The target is methylthioribose-1-phosphate isomerase-like isoform X2, from Protostomia.

Target sequence: MALEAIRYQNKTLEILDQLLLPSTSQYISVKDVDDGWNVINKMQVRGAPAIAIVGCLSLAVELHNTSFNAKEDLMEFIRNKLNYLVTARPTAVNIKMAADELNLLAYQLNKCPSVTANDMKVRYVYIHTRFFHQFCGMVGVKIKYSVVTPLLCFQPTIHYKCACL

Starting nanobody, numbered sequentially like the target: QVQLVESGGGLAQAGGSLRLSCAASGRTFSTAISAWFRQPPGKEREFVAAGGRFLGLTYYADSVKGRFTISRDNAKNTVYLQMNSLKPEDTAVYYCAAITGGLSLKEEPYNYWGQGTQVTVSS

A model of the two together, with the target as the first chain:
């Protein structure tokens, strides 16, 4: 029986509570960025890669449940949530670097002139979650992952390209 | 503070290749994103490519897509721009740029810049 550290399925996030291991295997539901912050701050998630993955995926979950009328509001929302997440453990340099890269993604998508706020959100979440799925594989974090691929004018790869500058 | 120095510029023939380097010094471990910009003669500076240190997301301007590749050697604190299939339109001063210490909402998120290196592509 294999235990995934992270379960990201159907726009929901669960993480294995590392404080209870090895005696108890219990999953915590992470429903928004505040939940992500708390599990990181309380050391229920440990290890530099896992901290970054869980923190950033908590943003993807919250974005699924949040609507935006303007691209600038979405970009500011993302920036504020990522700035909050990096405070959960001040010594976690990897989540800070991930946050900077994810803010650049939002900045690049915001500069696309024909992209609506909803389209920007859909593209952001798609690129974000696919990347972290592949990143888990690269760093050896076990993840159970299931995401519905959105229908877009294009089907981007992991090295997603945004030329709207 | 971070200091950026470009090198590798020069004269190339159309269809040729050049490799630009951007050596970073100072607090280089905090540099999350590195980028290349260029300023063609008589034009405003324009984005060329960017890449992240941790996640490795890359971005390219449409005009260079498929021809240029950004890469990084973290051991040498150096970022590269491999420029293949060069065109006369690629003639410009090329600048290295970096983001450290969090992305702001300002129009220009890059807070460190090099002095530039000239690339000239003749037909």

All structures and binding changes here are computed predictions, unconfirmed by measurement.

## Round 1: R53L and G102Y

In the binder's CDR2, R53 rests against target M97 and makes a backbone hydrogen bond to target E101, while G102 in CDR3 grazes target K96 and D100. What follows from R53L with G102Y?

The variant is predicted to bind far worse, and the starting design remains the incumbent, the best so far. No reliable pose emerges. Tyrosine may need more room than glycine leaves, but either substitution could be responsible.

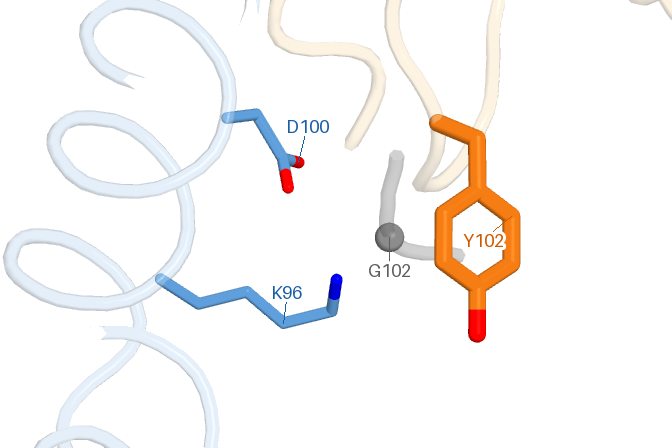
G102Y beside target K96 and D100, with the old side chain gray, the new one orange and target residues blue. Throughout, dashed lines are the polar contacts of just the one model drawn; some don't hold up in repeat predictions, and the text doesn't count them.

## Round 2: F29L, L55Y and G102I

Binder F29 (CDR1) brushes target M97, and G102 skims target K96 and D100. Binder L55 (CDR2) nestles among target A98, E101, L102, F131 and F132, its backbone bonded to E101. How do F29L, L55Y and G102I fare?

The predicted effect is strongly negative, so the incumbent stays. The complex cannot be modelled with confidence. Tyrosine could crowd leucine's largely nonpolar site, and G102 again gains bulk, though neither cause is isolated.

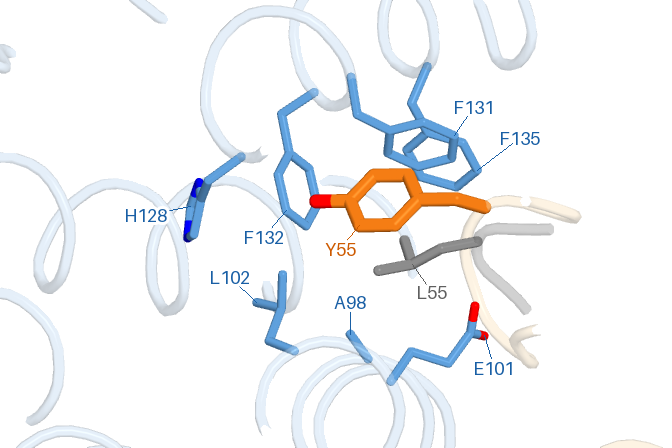
L55Y, overlaid on the incumbent's pose, with target A98, E101, L102, F131 and F132.

## Round 3: A50Y and R53K

Binder A50 (CDR2) only just reaches target L104, and R53 contacts target M97 and E101. What do A50Y and R53K do?

They are predicted to impair binding and are dropped. Y50 lies against target L104 and Q108, and binder D62, I99 and Y110 gain contacts. However, K53 loses the backbone bond to target E101, binder A32 leaves target M97 and D100, and L55 leaves target L102. The gains apparently fail to repay this loosening.

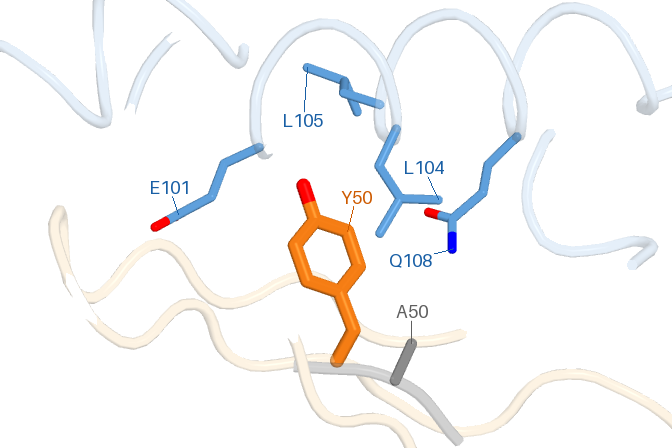
A50Y with target E101, L104, L105 and Q108.

## Round 4: F54L and L103V

Binder F54 (CDR2) sits against target A52, N94, M97, A98 and F135, with a backbone bond to E101. Binder L103 (CDR3) touches target N103. How does the design respond to F54L and L103V?

It is predicted to bind better and becomes the incumbent. L54 keeps the phenylalanine's contacts except target A52, suggesting that a smaller hydrophobic side chain suffices. V103 still meets target N103 and adds packing and a backbone hydrogen bond with target D100. The shorter side chain may let the loop approach more closely, but the credit belongs to the pair.

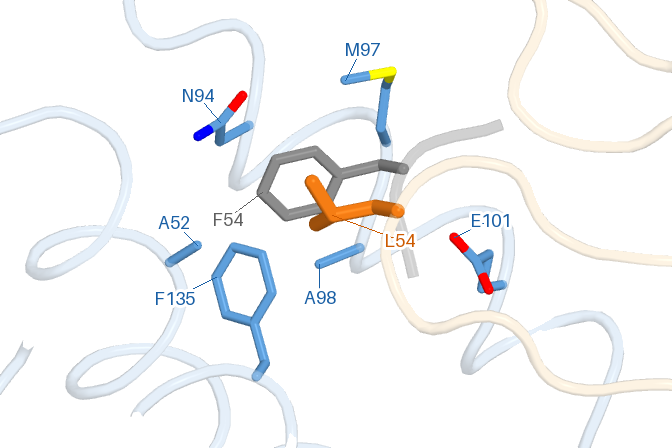
F54L with target A52, N94, M97, A98, E101 and F135.

## Round 5: R53S and T58A

In the incumbent, R53 still meets target M97 and E101, and T58 (CDR2) hydrogen-bonds to target H159. What is the effect of R53S with T58A?

The pair is computed to be unfavorable and is not kept. S53 retains the backbone bond to target E101 but leaves M97. A58, lacking a hydroxyl, loses target H159 and merely grazes target L165. Binder E107 also loses its backbone bond to target Y107. These losses may add up, with little here to replace them.

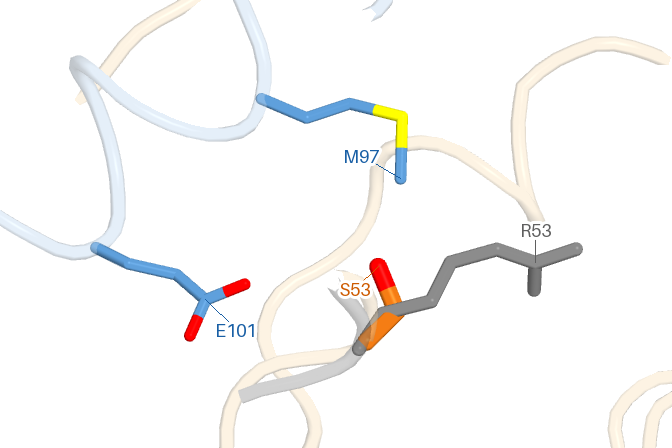
R53S with target M97 and E101.

## Round 6: L54K, Y59H and L105Y

Binder L54 occupies the site formed by target N94, M97, A98 and F135. Binder Y59 (CDR2) covers target L104, L105 and Q108, and the binder's own L105 (CDR3) meets target M75 and R79. Where do L54K, Y59H and L105Y lead?

The calculation strongly disfavors them and finds no dependable pose, leaving the incumbent unchanged. Burying lysine's charge in a mostly nonpolar site is a plausible cost, and histidine offers less hydrophobic surface than tyrosine.

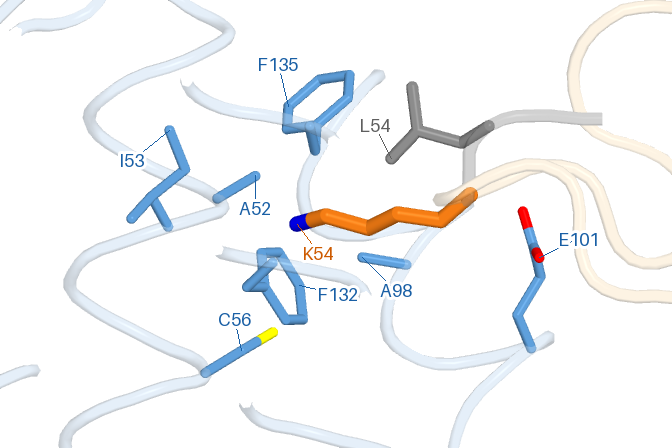
L54K, superimposed on the incumbent's pose, with target A52, I53, C56, A98, E101, F132 and F135.

## Round 7: G56A, L57V and L105T

In CDR2, the backbone of G56 bonds to target E101, and L57 leans on target F131. Binder L105 contacts target M75 and R79. What comes of G56A, L57V and L105T?

Predicted binding is much worse, and the variant is discarded. With no trustworthy pose, the cause is uncertain. Glycine may permit a turn that alanine strains, while valine and threonine both have less reach than leucine.

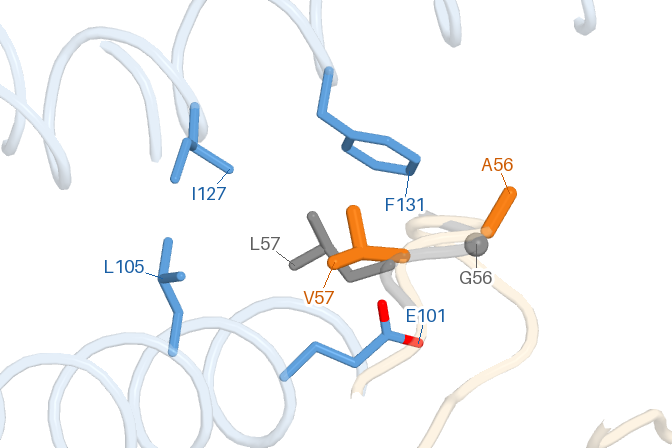
L57V and G56A with target E101, L105, I127 and F131.

## Round 8: L55V and G102R

Binder L55 now fits among target E101, L102, F132 and F135, while G102 lightly touches target D100. How do L55V and G102R compare with the incumbent?

They are computed to be highly unfavorable and are set aside. No convincing complex forms, even though arginine could in principle pair with target D100. Valine may underfill the hydrophobic site, or position 102 may lack room for a large side chain.

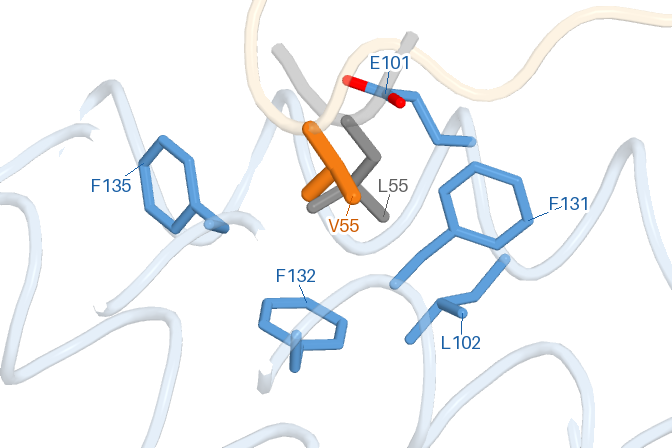
L55V with target E101, L102, F131, F132 and F135.

## Round 9: L55M, L57F and V103L

Binder L55 and L57 share the target's phenylalanine-rich patch, and V103 contacts target D100 and N103. What happens with L55M, L57F and V103L?

The predicted effect is sharply negative, so the incumbent holds. The binder finds no reliable placement. Since the starting design accommodated L103, suspicion falls more on CDR2, where shape may matter as well as hydrophobicity.

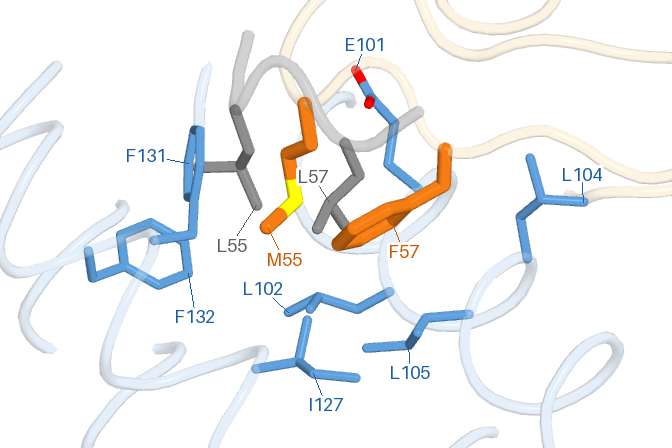
L55M and L57F with target E101, L102, L104, L105, I127, F131 and F132.

## Round 10: G52Y, T58R and V103R

Binder G52 (CDR2) skims target E101, T58 bonds to target H159, and V103 engages target D100 and N103. What do G52Y, T58R and V103R bring?

The variant is predicted to bind far worse and is dropped. Y52 lies against target E101 and L104 and hydrogen-bonds to target Q108 and the L105 backbone, but neither arginine finds a stable partner. Although binder Y59 and I99 gain contacts, L54 leaves target N94, L55 leaves target F135, and G56 loses its bond to target E101. The tyrosine may be wedging CDR2 out of place.

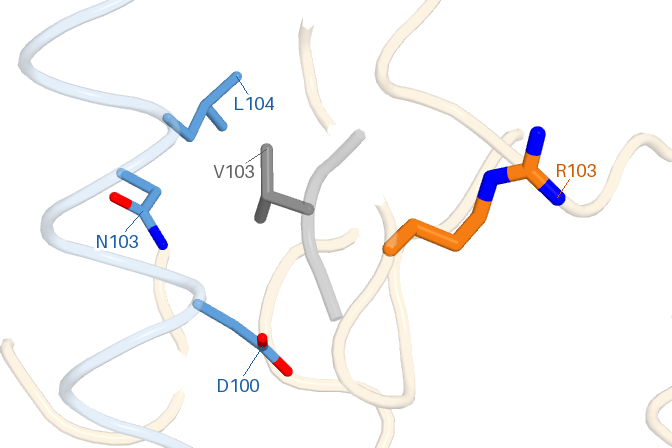
V103R with target D100, N103 and L104.

## Round 11: A32I and L54R

Binder A32 (CDR1) sits against target M97 and D100, and L54 lies between target N94, M97, A98 and F135. How does A32I with L54R turn out?

The pair is predicted to impair binding severely, and the incumbent stands. No confident structure results. As with lysine, a charge at position 54 probably suits its nonpolar surroundings poorly, though isoleucine could also crowd position 32.

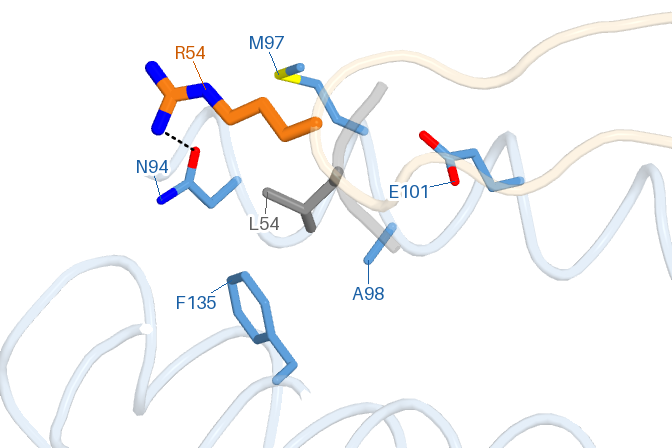
L54R with target N94, M97, A98, E101 and F135.

## Round 12: G52P and R53I

Binder G52 brushes target E101, and R53 bonds to that glutamate through its backbone while resting on target M97. What results from G52P and R53I?

The calculation heavily disfavors the pair, which is not kept. The pose is unresolved. Proline and the branched isoleucine both restrict the backbone, and so might distort the stretch of CDR2 that holds target E101.

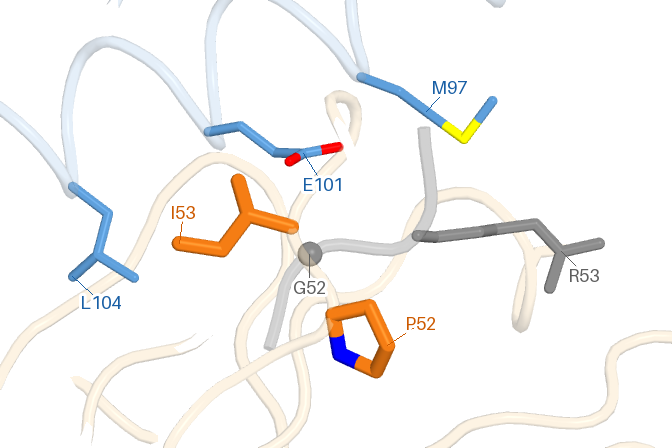
R53I and G52P, laid over the incumbent's pose, with target M97, E101 and L104.

## Round 13: I33Y, S104F and P109M

Binder I33 (CDR1) contacts target E101 and L104. In CDR3, S104 grazes target R79 and P109 rests on target Y107. What is the outcome of I33Y, S104F and P109M?

The predicted effect is strongly negative, and the incumbent remains. No credible pose is available to explain it, although the added aromatic rings may be too bulky.

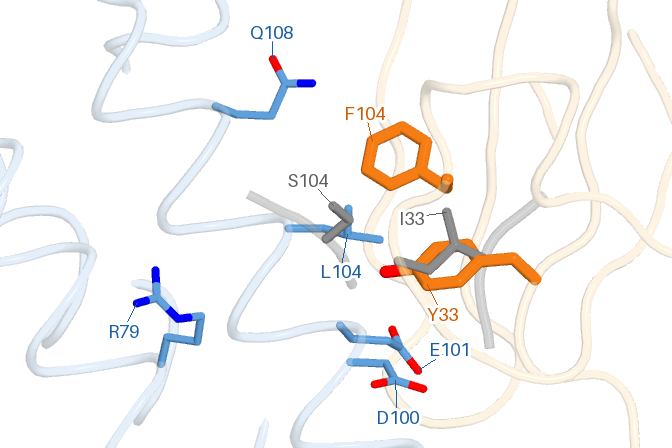
I33Y and S104F with target R79, D100, E101, L104 and Q108.

## Round 14: T58A, P109D and Y110F

Binder T58 bonds to target H159, P109 rests on target Y107, and Y110 (CDR3) only just reaches target L104. How do T58A, P109D and Y110F fare?

Together they are predicted to improve binding, giving a new incumbent. A58 merely brushes target I158, and neither D109 nor F110 keeps a lasting contact. The pose shifts, however: binder L55 gains target A98, and L57 adds packing and a backbone bond with target E101. Meanwhile V103 loses its packing against target D100 and N103, and binder L105 leaves target R79.

Better seating of CDR2 may outweigh those losses. T58A also appears in the disfavored round 5, so no single substitution can claim the gain.

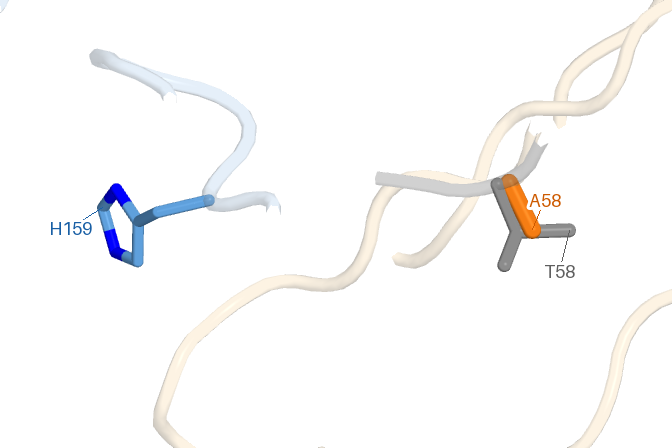
T58A with target H159.

## Round 15: A32S, R53S and G101S

Binder A32 contacts target M97 and D100, R53 meets target M97 and E101, and G101 (CDR3) skims target D100. What do A32S, R53S and G101S do?

Predicted binding is essentially unchanged, and the incumbent is retained. S32 hydrogen-bonds to target D100, S53 keeps the backbone bond to target E101, and S101 grazes target K96 and D100. Binder V103 regains target N103, but positions 32 and 53 leave target M97, and L55 leaves target A98. Gains and losses seem to cancel.

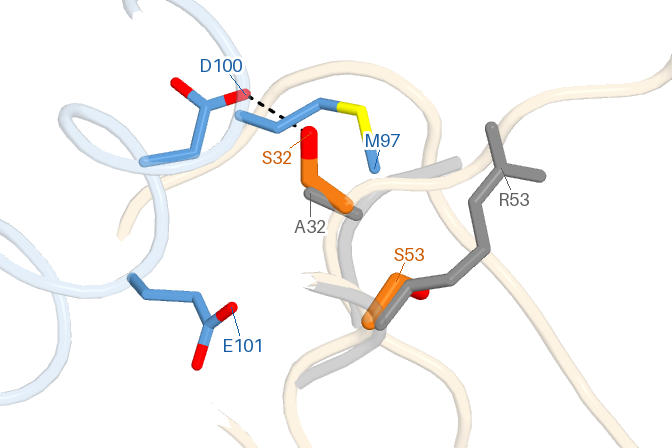
A32S and R53S with target M97, D100 and E101.

## Round 16: L57D, A58M and Y59M

Binder L57 lies against target E101, L105 and F131, its backbone bonded to E101. Binder A58 brushes target I158, and Y59 spans target L104, Q108 and I158. What follows from L57D, A58M and Y59M?

The variant is predicted to bind much worse and is discarded. It has no dependable pose. Aspartate would put a negative charge beside target E101 and hydrophobic residues, a likely penalty, and losing the ring of Y59 may add to it.

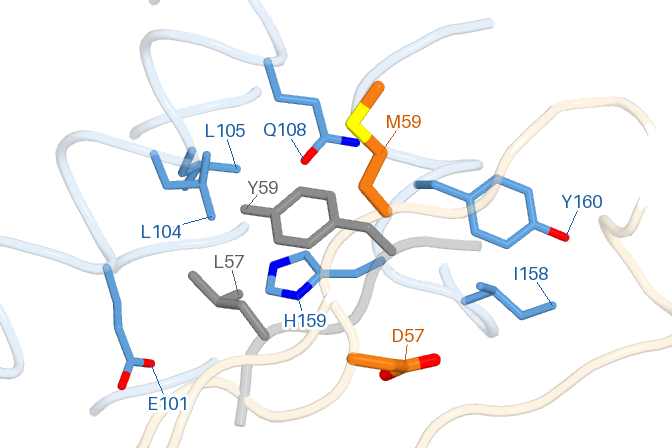
Y59M and L57D with target E101, L104, L105, Q108, I158, H159 and Y160.

## Round 17: T31I and G101S

Binder T31 (CDR1) has no consistent target contact, and G101 lightly touches target D100. What is the effect of T31I with G101S?

The pair is computed to be unfavorable, so the incumbent stays. I31 grazes target M97, S101 grazes target K96 and D100, and V103 regains target N103. Yet binder I33 leaves target E101 and L55 leaves target A98, so glancing contacts apparently replace more useful packing.

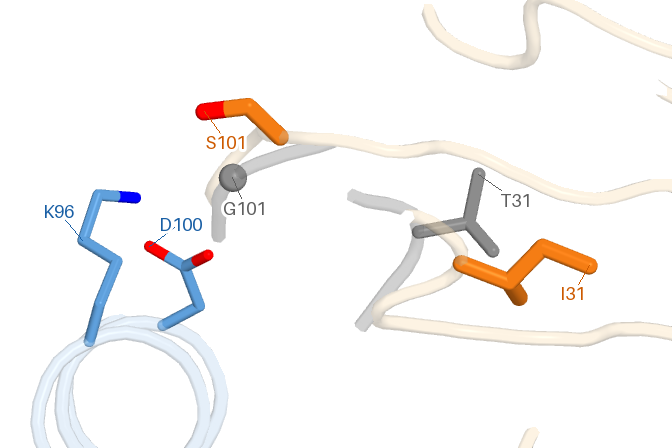
G101S and T31I with target K96 and D100.

## The resulting design

The best design overall comes from round 14 and carries F54L, T58A, L103V, P109D and Y110F. It is predicted to bind far better than the start, with moderate confidence in the modelled interface.

Final sequence: QVQLVESGGGLAQAGGSLRLSCAASGRTFSTAISAWFRQPPGKEREFVAAGGRLLGLAYYADSVKGRFTISRDNAKNTVYLQMNSLKPEDTAVYYCAAITGGVSLKEEDFNYWGQGTQVTVSS

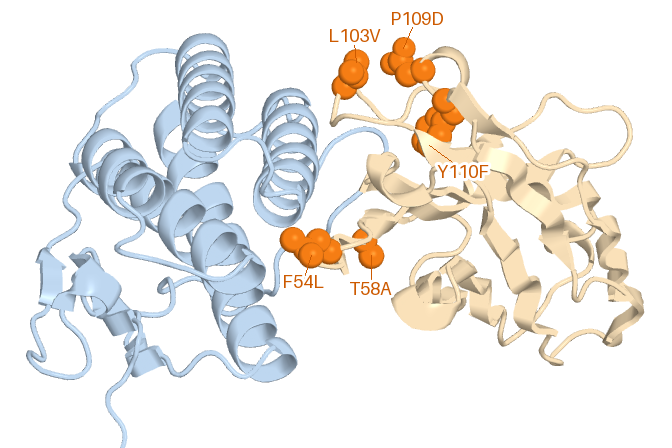
The final complex, with the target pale blue, the binder pale orange and side chains that differ from the start as orange spheres.

The predictions favor a CDR2 whose backbone, at positions 53 through 57, hydrogen-bonds to target E101 while hydrophobic side chains fill the surrounding helical surface. Leucine suits position 54 against target M97, A98 and F135, position 55 against target L102, F132 and F135, and position 57 against target L105 and F131. The best design also keeps glycine at 52, 56 and 102, and R53 against target M97, though serine at 53 is tolerated in one combination.

Around this core, the favored design has a small A32 and an aliphatic I33 against the same target helix, and an aromatic Y59 across target L104, Q108 and I158. Framework F47, A61 and D62 meet the target's H159–Y160 loop, while binder S104 touches target Y107 and binder L105 reaches target L104, Q108 and Y160.

With the caution that substitutions are only tested in groups, the predictions argue against charges at binder positions 54 and 57, reshaping L55, adding bulk at 52 or 102, and gaining peripheral contacts at the expense of CDR2's hold around target E101.